Side chains at the interface of an interleukin-15 minibinder

The starting design is an 81-residue minibinder that rests its first two helices, and the loop between them, against interleukin-15 from the water buffalo, Bubalus bubalis. Nothing here was measured experimentally: all structures and binding effects are computational predictions.

The target sequence: NWQYVINDLKTIEHLIQSIHMDATLYTEGDAHPNCKVTAMQCFLLELRVILHESKNAAIYEIIENLTMLANSNLSSIENKTELGCKECEELEEKSIKEFLKSFVHIVKMFINTS

The starting binder: MARKVERIRRAVESGNLRVGKFLAQRLMERRYEELLEDPEAARALLDIALELRRRMGPDHPDVNRLVDEVRDAYERARARQ

Backbone model:
Amino acid sequence: NWQYVINDLKTIEHLIQSIHMDATLYTEGDAHPNCKVTAMQCFLLELRVILHESKNAAIYEIIENLTMLANSNLSSIENKTELGCKECEELEEKSIKEFLKSFVHIVKMFINTS
Amino acid sequence: MARKVERIRRAVESGNLRVGKFLAQRLMERRYEELLEDPEAARALLDIALELRRRMGPDHPDVNRLVDEVRDAYERARARQ
């Protein structure tokens, strides 16, 4: 259920408001529908960077739960192969706050196309 | 490649050493072949890895391994010239 992923992302957004975080993250701002799985996988890969900047146990647990939920939802998709999509490292770097907002947006795309 | 290495440099320069280490390790895992095609970027990454070792201290085997791996990549990239 993708709604649980949004709930976890919103919790992370709240928790980082009071924490100084400098890392920039590769962020897909406007994924084509044909690249939504690729974009989701890139978001999950970049989410790990937050763990290395923050030592907050609550953030760690939420990111692990989010990753598990997202991977579970992705595993139900029969054809995850997408051609012509940008590699994760070719994406624009954004602040953690902008990254999380875009992450919520891509999850809503998955919800709206189901 | 230069843009990817610059991201790592910024993390290290801002004092975010754990992020810098993680990003360097991930770049080596995911973009190794691209790095071999760019000796200037490989040298810049080696400078970053050496700075990580200097700032984190001598008792970090994964940082020492990172330095060795990047040095080898730089030497291989140079040899391709």
């Amino acid at each position: 259920n993708w709604q649980y992923v949004i709930n976890d992302l919103k919790t992370i957004e709240h928790l980082i408001q009071s924490i100084h975080m400098d890392a920039t993250l590769y962020t897909e701002g406007d994924a084509h529908p044909n690249c939504k799985v690729t974009a989701m996988q890139c978001f999950l890969l970049e989410l790990r960077v937050i763990l290395h900047e923050s030592k907050n146990a609550a953030i760690y647990e939420i990111i692990e739960n989010l990753t598990m939920l997202a991977n579970s939802n992705l595993s139900s998709i029969e054809n995850k192969t997408e051609l012509g999509c940008k590699e994760c490292e070719e994406l624009e770097e954004k602040s953690i706050k902008e990254f999380l907002k875009s992450f919520v947006h891509i999850v809503k795309m998955f919800i709206n196309t189901s | 490649m230069a843009r990817k290495v610059e991201r790592i440099r910024r993390a290290v320069e801002s004092g975010n050493l754990r992020v810098g280490k993680f990003l360097a390790q991930r770049l080596m895992e995911r973009r190794y072949e691209e790095l071999l095609e760019d000796p200037e970027a490989a040298r810049a990454l080696l400078d970053i890895a050496l700075e990580l070792r200097r700032r984190m201290g001598p008792d970090h085997p994964d940082v020492n391994r990172l330095v060795d791996e990047v040095r080898d990549a730089y030497e291989r990239a140079r040899a391709r010239q």

From the binder's first helix, R3, R7 and R10 reach toward target residues that include E46, E89 and E93. Binder N16, in the loop, hydrogen-bonds to target E53. On the second helix, binder V19 and F22 lie against a helical patch around target V49 and H52, while binder R26 and R30 rest on target L45 and pair with target E46 and E89, respectively. Each candidate below carries one mutation of the parent, meaning the best design so far.

Is binding increased, decreased or unchanged by F22Y? Increased, the prediction says. In the binder's second helix, the phenylalanine lies against target R48, V49 and H52, and the tyrosine keeps the same neighbours. The mutation preserves the aromatic ring and adds a hydroxyl, which may suit this partly polar surface, although no new hydrogen bond appears. Elsewhere, binder R31 gains a salt bridge to target E89. This candidate becomes the parent.

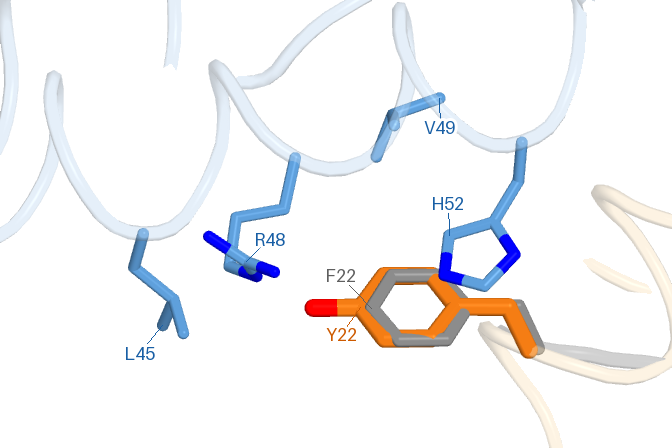
F22Y beside target L45, R48, V49 and H52, with the old side chain in gray, the new one in orange and target residues in blue. Each close-up shows one of several predicted models, with close polar atoms joined by dashes; a bond that most other predictions lack is treated as absent in the text.

True or false: relative to the parent, R7L would favour binding. False; it is predicted to disfavour binding strongly. From the first helix, binder R7 forms a salt bridge with target E46, hydrogen-bonds to the backbone of target T24 and leans on target Y26 and E93. Leucine offers neither the charge nor the hydrogen-bonding group. The binder adopts a different pose, with its L7 against target H52, which suggests that the arginine helps set its orientation. R7 stays.

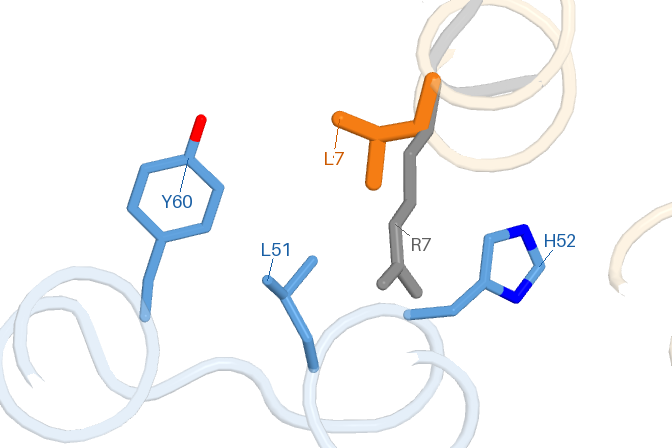
R7L with target L51, H52 and Y60, the parent overlaid on the candidate's pose.

Is R26F bad news for binding? Yes, very bad news in the prediction. Binder R26, in the second helix, lies against target L45, hydrogen-bonds to that residue's backbone and pairs with target E46. A phenyl ring can make neither polar interaction, a likely reason for the drop. The candidate cannot be placed reliably on the target, so the phenylalanine's contacts are unknown. The parent keeps R26.

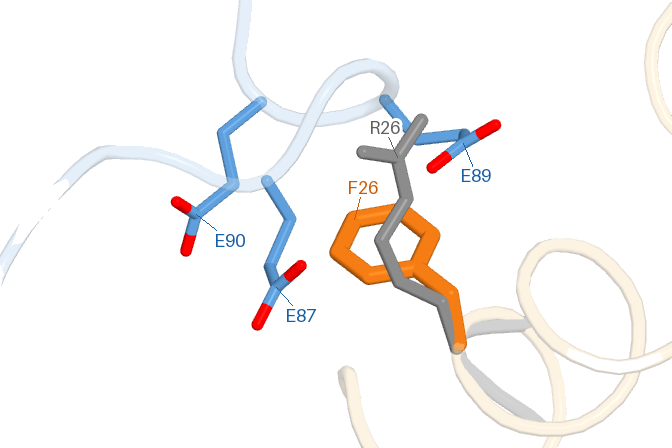
R26F with target E87, E89 and E90, the parent overlaid on the candidate's pose.

Does R18E favour binding or disfavour it? Neither, it seems: predicted binding is about the same. Early in the second helix, binder R18 hydrogen-bonds to the backbone of target H52 and touches target H52 and K55, bringing two positive charges close together. Glutamate retains only the K55 contact, while binder E34 ends up near the similarly charged target E87. Relief of one repulsion may be offset by these costs, and the parent is unchanged.

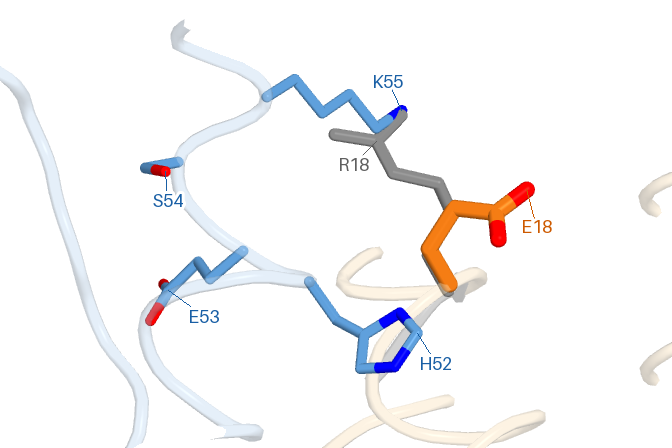
R18E beside target H52, E53, S54 and K55.

Would K4P be a gain or a loss for binding? A predicted gain. Binder K4 touches target E89 and forms a salt bridge with target E90, and proline keeps only the E89 contact. Binder R30 also picks up contact with target C88, while binder R31 loses a salt bridge to target E87. These changes do not readily explain the gain. Proline is often tolerated in a helix's first turn and might steady the start of this one. K4P joins F22Y in the parent.

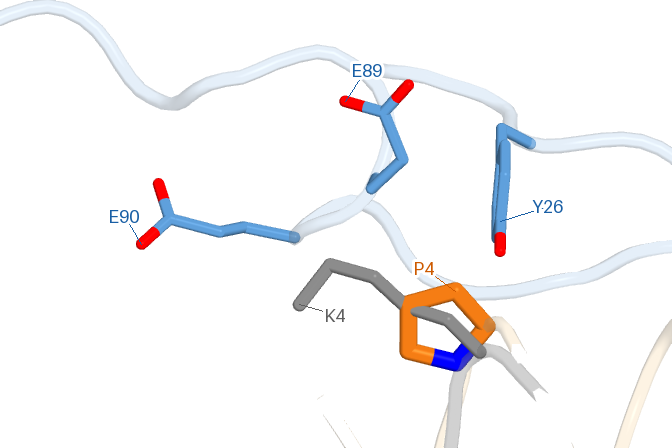
K4P beside target Y26, E89 and E90.

Is the E34R candidate affinity-enhancing, affinity-reducing or neutral? Neutral, as computed. Binder E34, far along the second helix, has no consistent contact with the target, whereas arginine reaches target E87 to form a salt bridge. Other contacts come and go: binder R31 regains its bridge to E87, for example, but binder V19 loses touch with target H52 and binder R7 with target E93. An extra charge pair at the edge apparently brings no net benefit, so E34 stays.

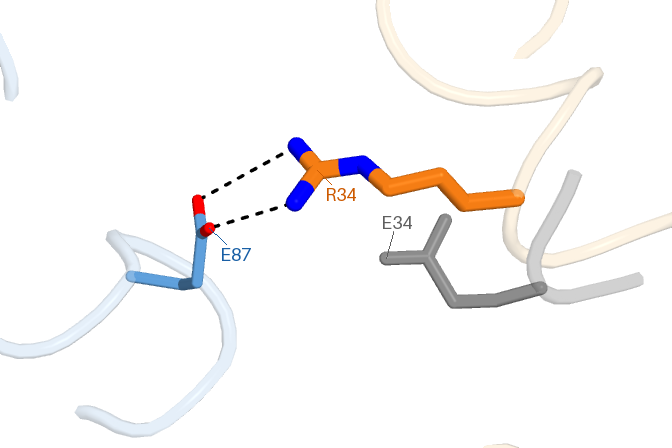
E34R beside target E87.

Does V19Y leave binding increased, decreased or unchanged? Greatly decreased, according to the prediction. Binder V19, in the second helix, nestles against target V49, H52 and E53. Tyrosine keeps V49 but reaches toward target A23 and hydrogen-bonds to the backbone of target T24. Meanwhile, binder N16 loses its hold on target E53. The ring is probably too large for a spot that valine fits, and the parent keeps V19.

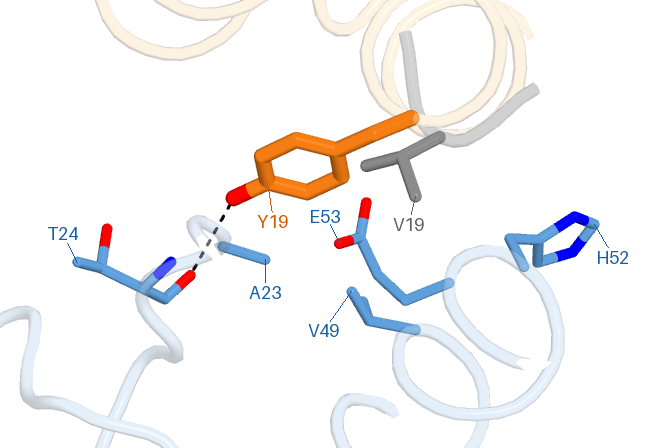
V19Y beside target A23, T24, V49, H52 and E53.

True or false: R18S would favour binding over the parent. False; predicted binding is essentially unaffected. Binder R18 hydrogen-bonds to the backbone of target H52 and rests on target K55. Serine hydrogen-bonds to both residues and touches H52, and binder Y22 gains a hydrogen bond to the backbone of target L45. A small polar side chain seems an even trade for the long charged one, and it is not carried forward.

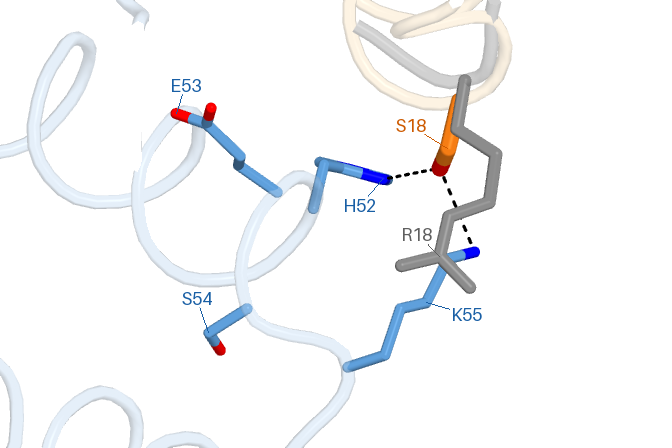
R18S beside target H52, E53, S54 and K55.

Would R18Q be bad news for binding? No, neither good nor bad in the model. Glutamine only grazes target H52, giving up the arginine's backbone hydrogen bond there and its contact with target K55. Binder Y22 again gains a hydrogen bond to the backbone of target L45. Either that compensates, or the arginine's contacts are worth little on balance. The parent stays as it is.

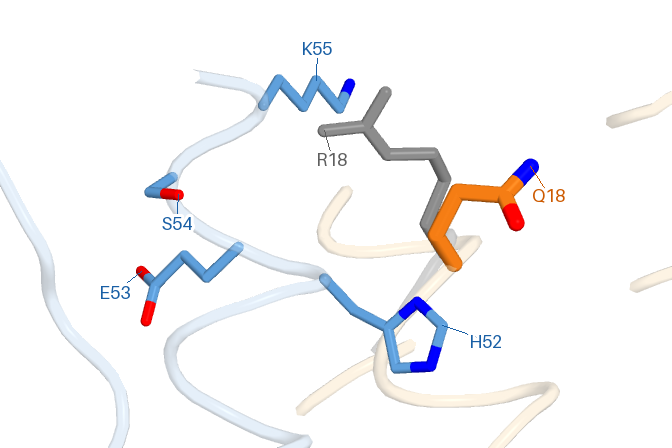
R18Q beside target H52, E53, S54 and K55.

Is binding favoured or disfavoured by R31Q? Favoured, the prediction says. Binder R31, in the second helix, touches target E87 and E89 and forms a salt bridge with the latter. Glutamine simply rests against E89, and binder R30 loses its contact with target C88. The contacts alone do not explain the improvement. One possibility is that a neutral residue eases the crowding of positive charge beside binder R30. R31Q enters the parent alongside K4P and F22Y.

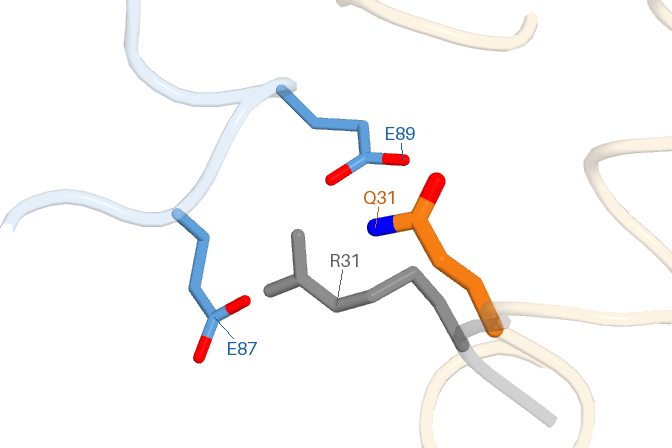
R31Q beside target E87 and E89.

Would R18I be a gain or a loss for binding? A predicted loss. In this parent, binder R18 hydrogen-bonds to the backbones of target H52 and E53 and touches target H52 and K55. Isoleucine only lies against H52. Farther away, binder R3 loses its hydrogen bonds to the backbones of target E89 and L91. Since glutamate, serine and glutamine are tolerated in earlier parents, the trouble may be a branched, nonpolar side chain in a polar setting, more than the absence of arginine. R18 stays.

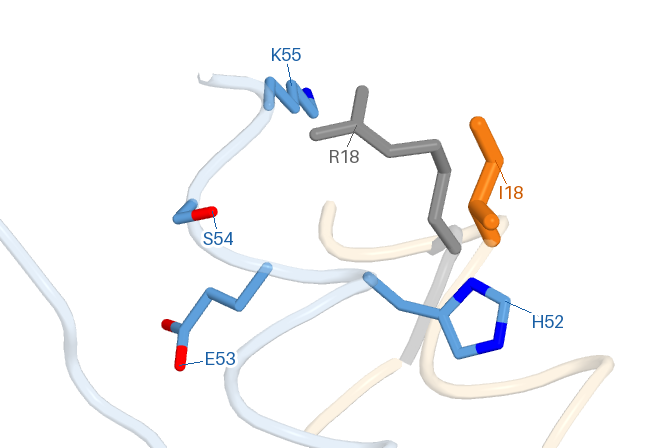
R18I beside target H52, E53, S54 and K55.

Should A2E be classed as affinity-enhancing, affinity-reducing or neutral? Strongly affinity-reducing, as computed. Neither alanine nor glutamate makes a lasting target contact from this spot at the start of the binder's first helix, so direct contacts offer no explanation. Elsewhere, binder R7 loses contact with target E93, and binder N16 lets go of target E53. Added negative charge may be unwelcome on a helix facing an acidic surface, but that is conjecture. The parent keeps A2.

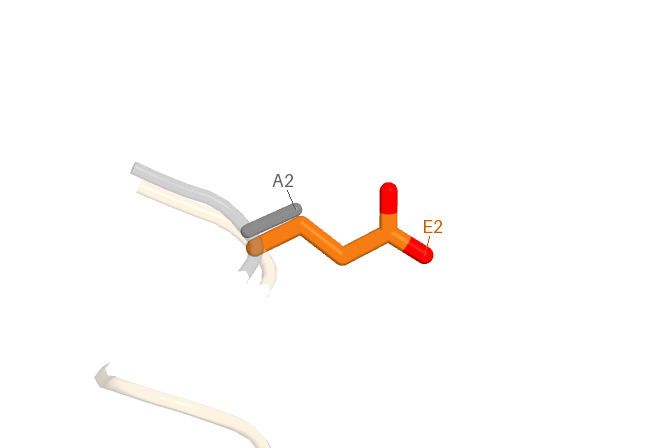
A2E on the binder, with no target residue near enough to draw.

Is binding increased, decreased or unchanged with R26T? Sharply decreased in the prediction. Binder R26 holds target L45 through close contact and a backbone hydrogen bond, and pairs with target E46. The much shorter threonine makes no stable contact at all. New salt bridges from binder R3 to target E93 and from binder R30 to target E87 apparently cannot compensate. Together with R26F, this suggests that the position needs both reach and a positive, hydrogen-bonding tip. R26 is retained.

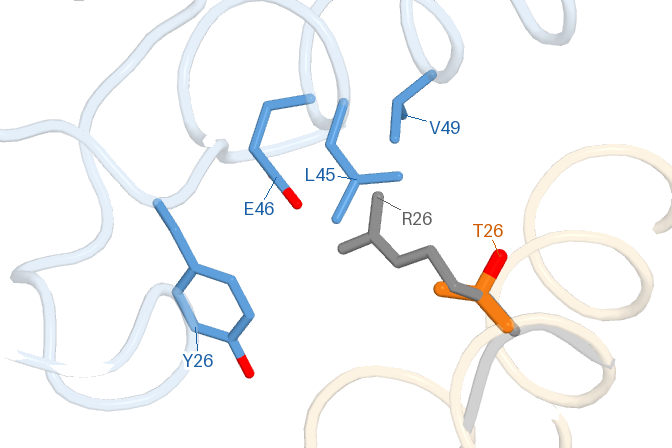
R26T beside target Y26, L45, E46 and V49.

True or false: compared with the parent, Y22S would favour binding. False; binding is predicted to be much weaker. Binder Y22 spreads its ring across target R48, V49 and H52. Serine touches target H52 and hydrogen-bonds to target E53, but no longer reaches R48 or V49. The pose shifts, and binder N16 loses its contacts with E53. Phenylalanine and tyrosine both cover this patch, so the broad ring is probably what serine lacks. Y22 stays.

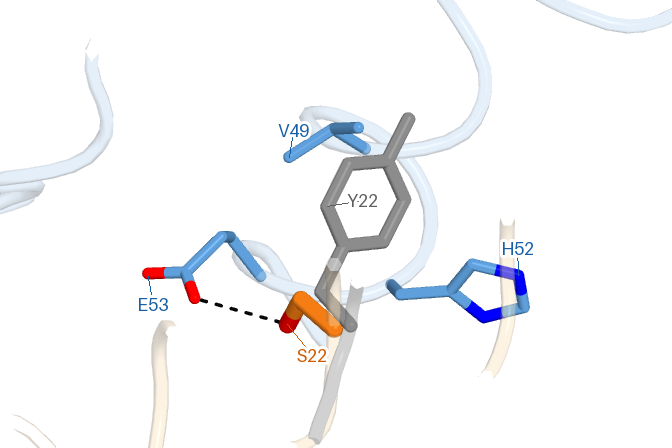
Y22S with target V49, H52 and E53, the parent overlaid on the candidate's pose.

The best design in the series carries K4P, F22Y and R31Q. It ranks far above the start in predicted binding, and its interface is modelled with confidence.

Its sequence: MARPVERIRRAVESGNLRVGKYLAQRLMERQYEELLEDPEAARALLDIALELRRRMGPDHPDVNRLVDEVRDAYERARARQ

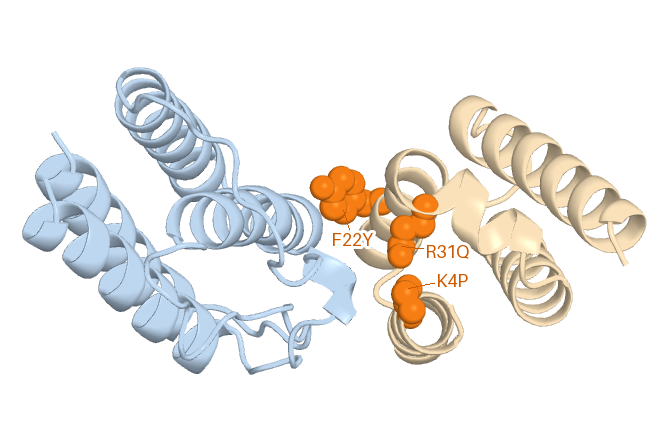
The whole final complex, with the target in pale blue, the binder in pale orange and the side chains changed by K4P, F22Y and R31Q as orange spheres.

Against this target, the predictions favour arginines at binder positions 7 and 26, where each pairs with target E46 and hydrogen-bonds to the target's backbone. Over target V49 and H52, they favour a compact valine at binder position 19 and an aromatic ring at 22, with tyrosine ahead of phenylalanine. Binder R3, R10, N16 and R30 add polar contacts, though no candidate tests them directly. At the edges, binder positions 4 and 31 do better with proline and glutamine than with their salt-bridging predecessors, and position 18 accepts a range of polar side chains.

The predictions argue against replacing either arginine that pairs with target E46. They also disfavour a bulky ring at binder position 19, a small side chain at 22, isoleucine at 18 and glutamate at 2. Although the target's surface here is rich in glutamates, adding a salt bridge at the rim is not enough to improve predicted binding.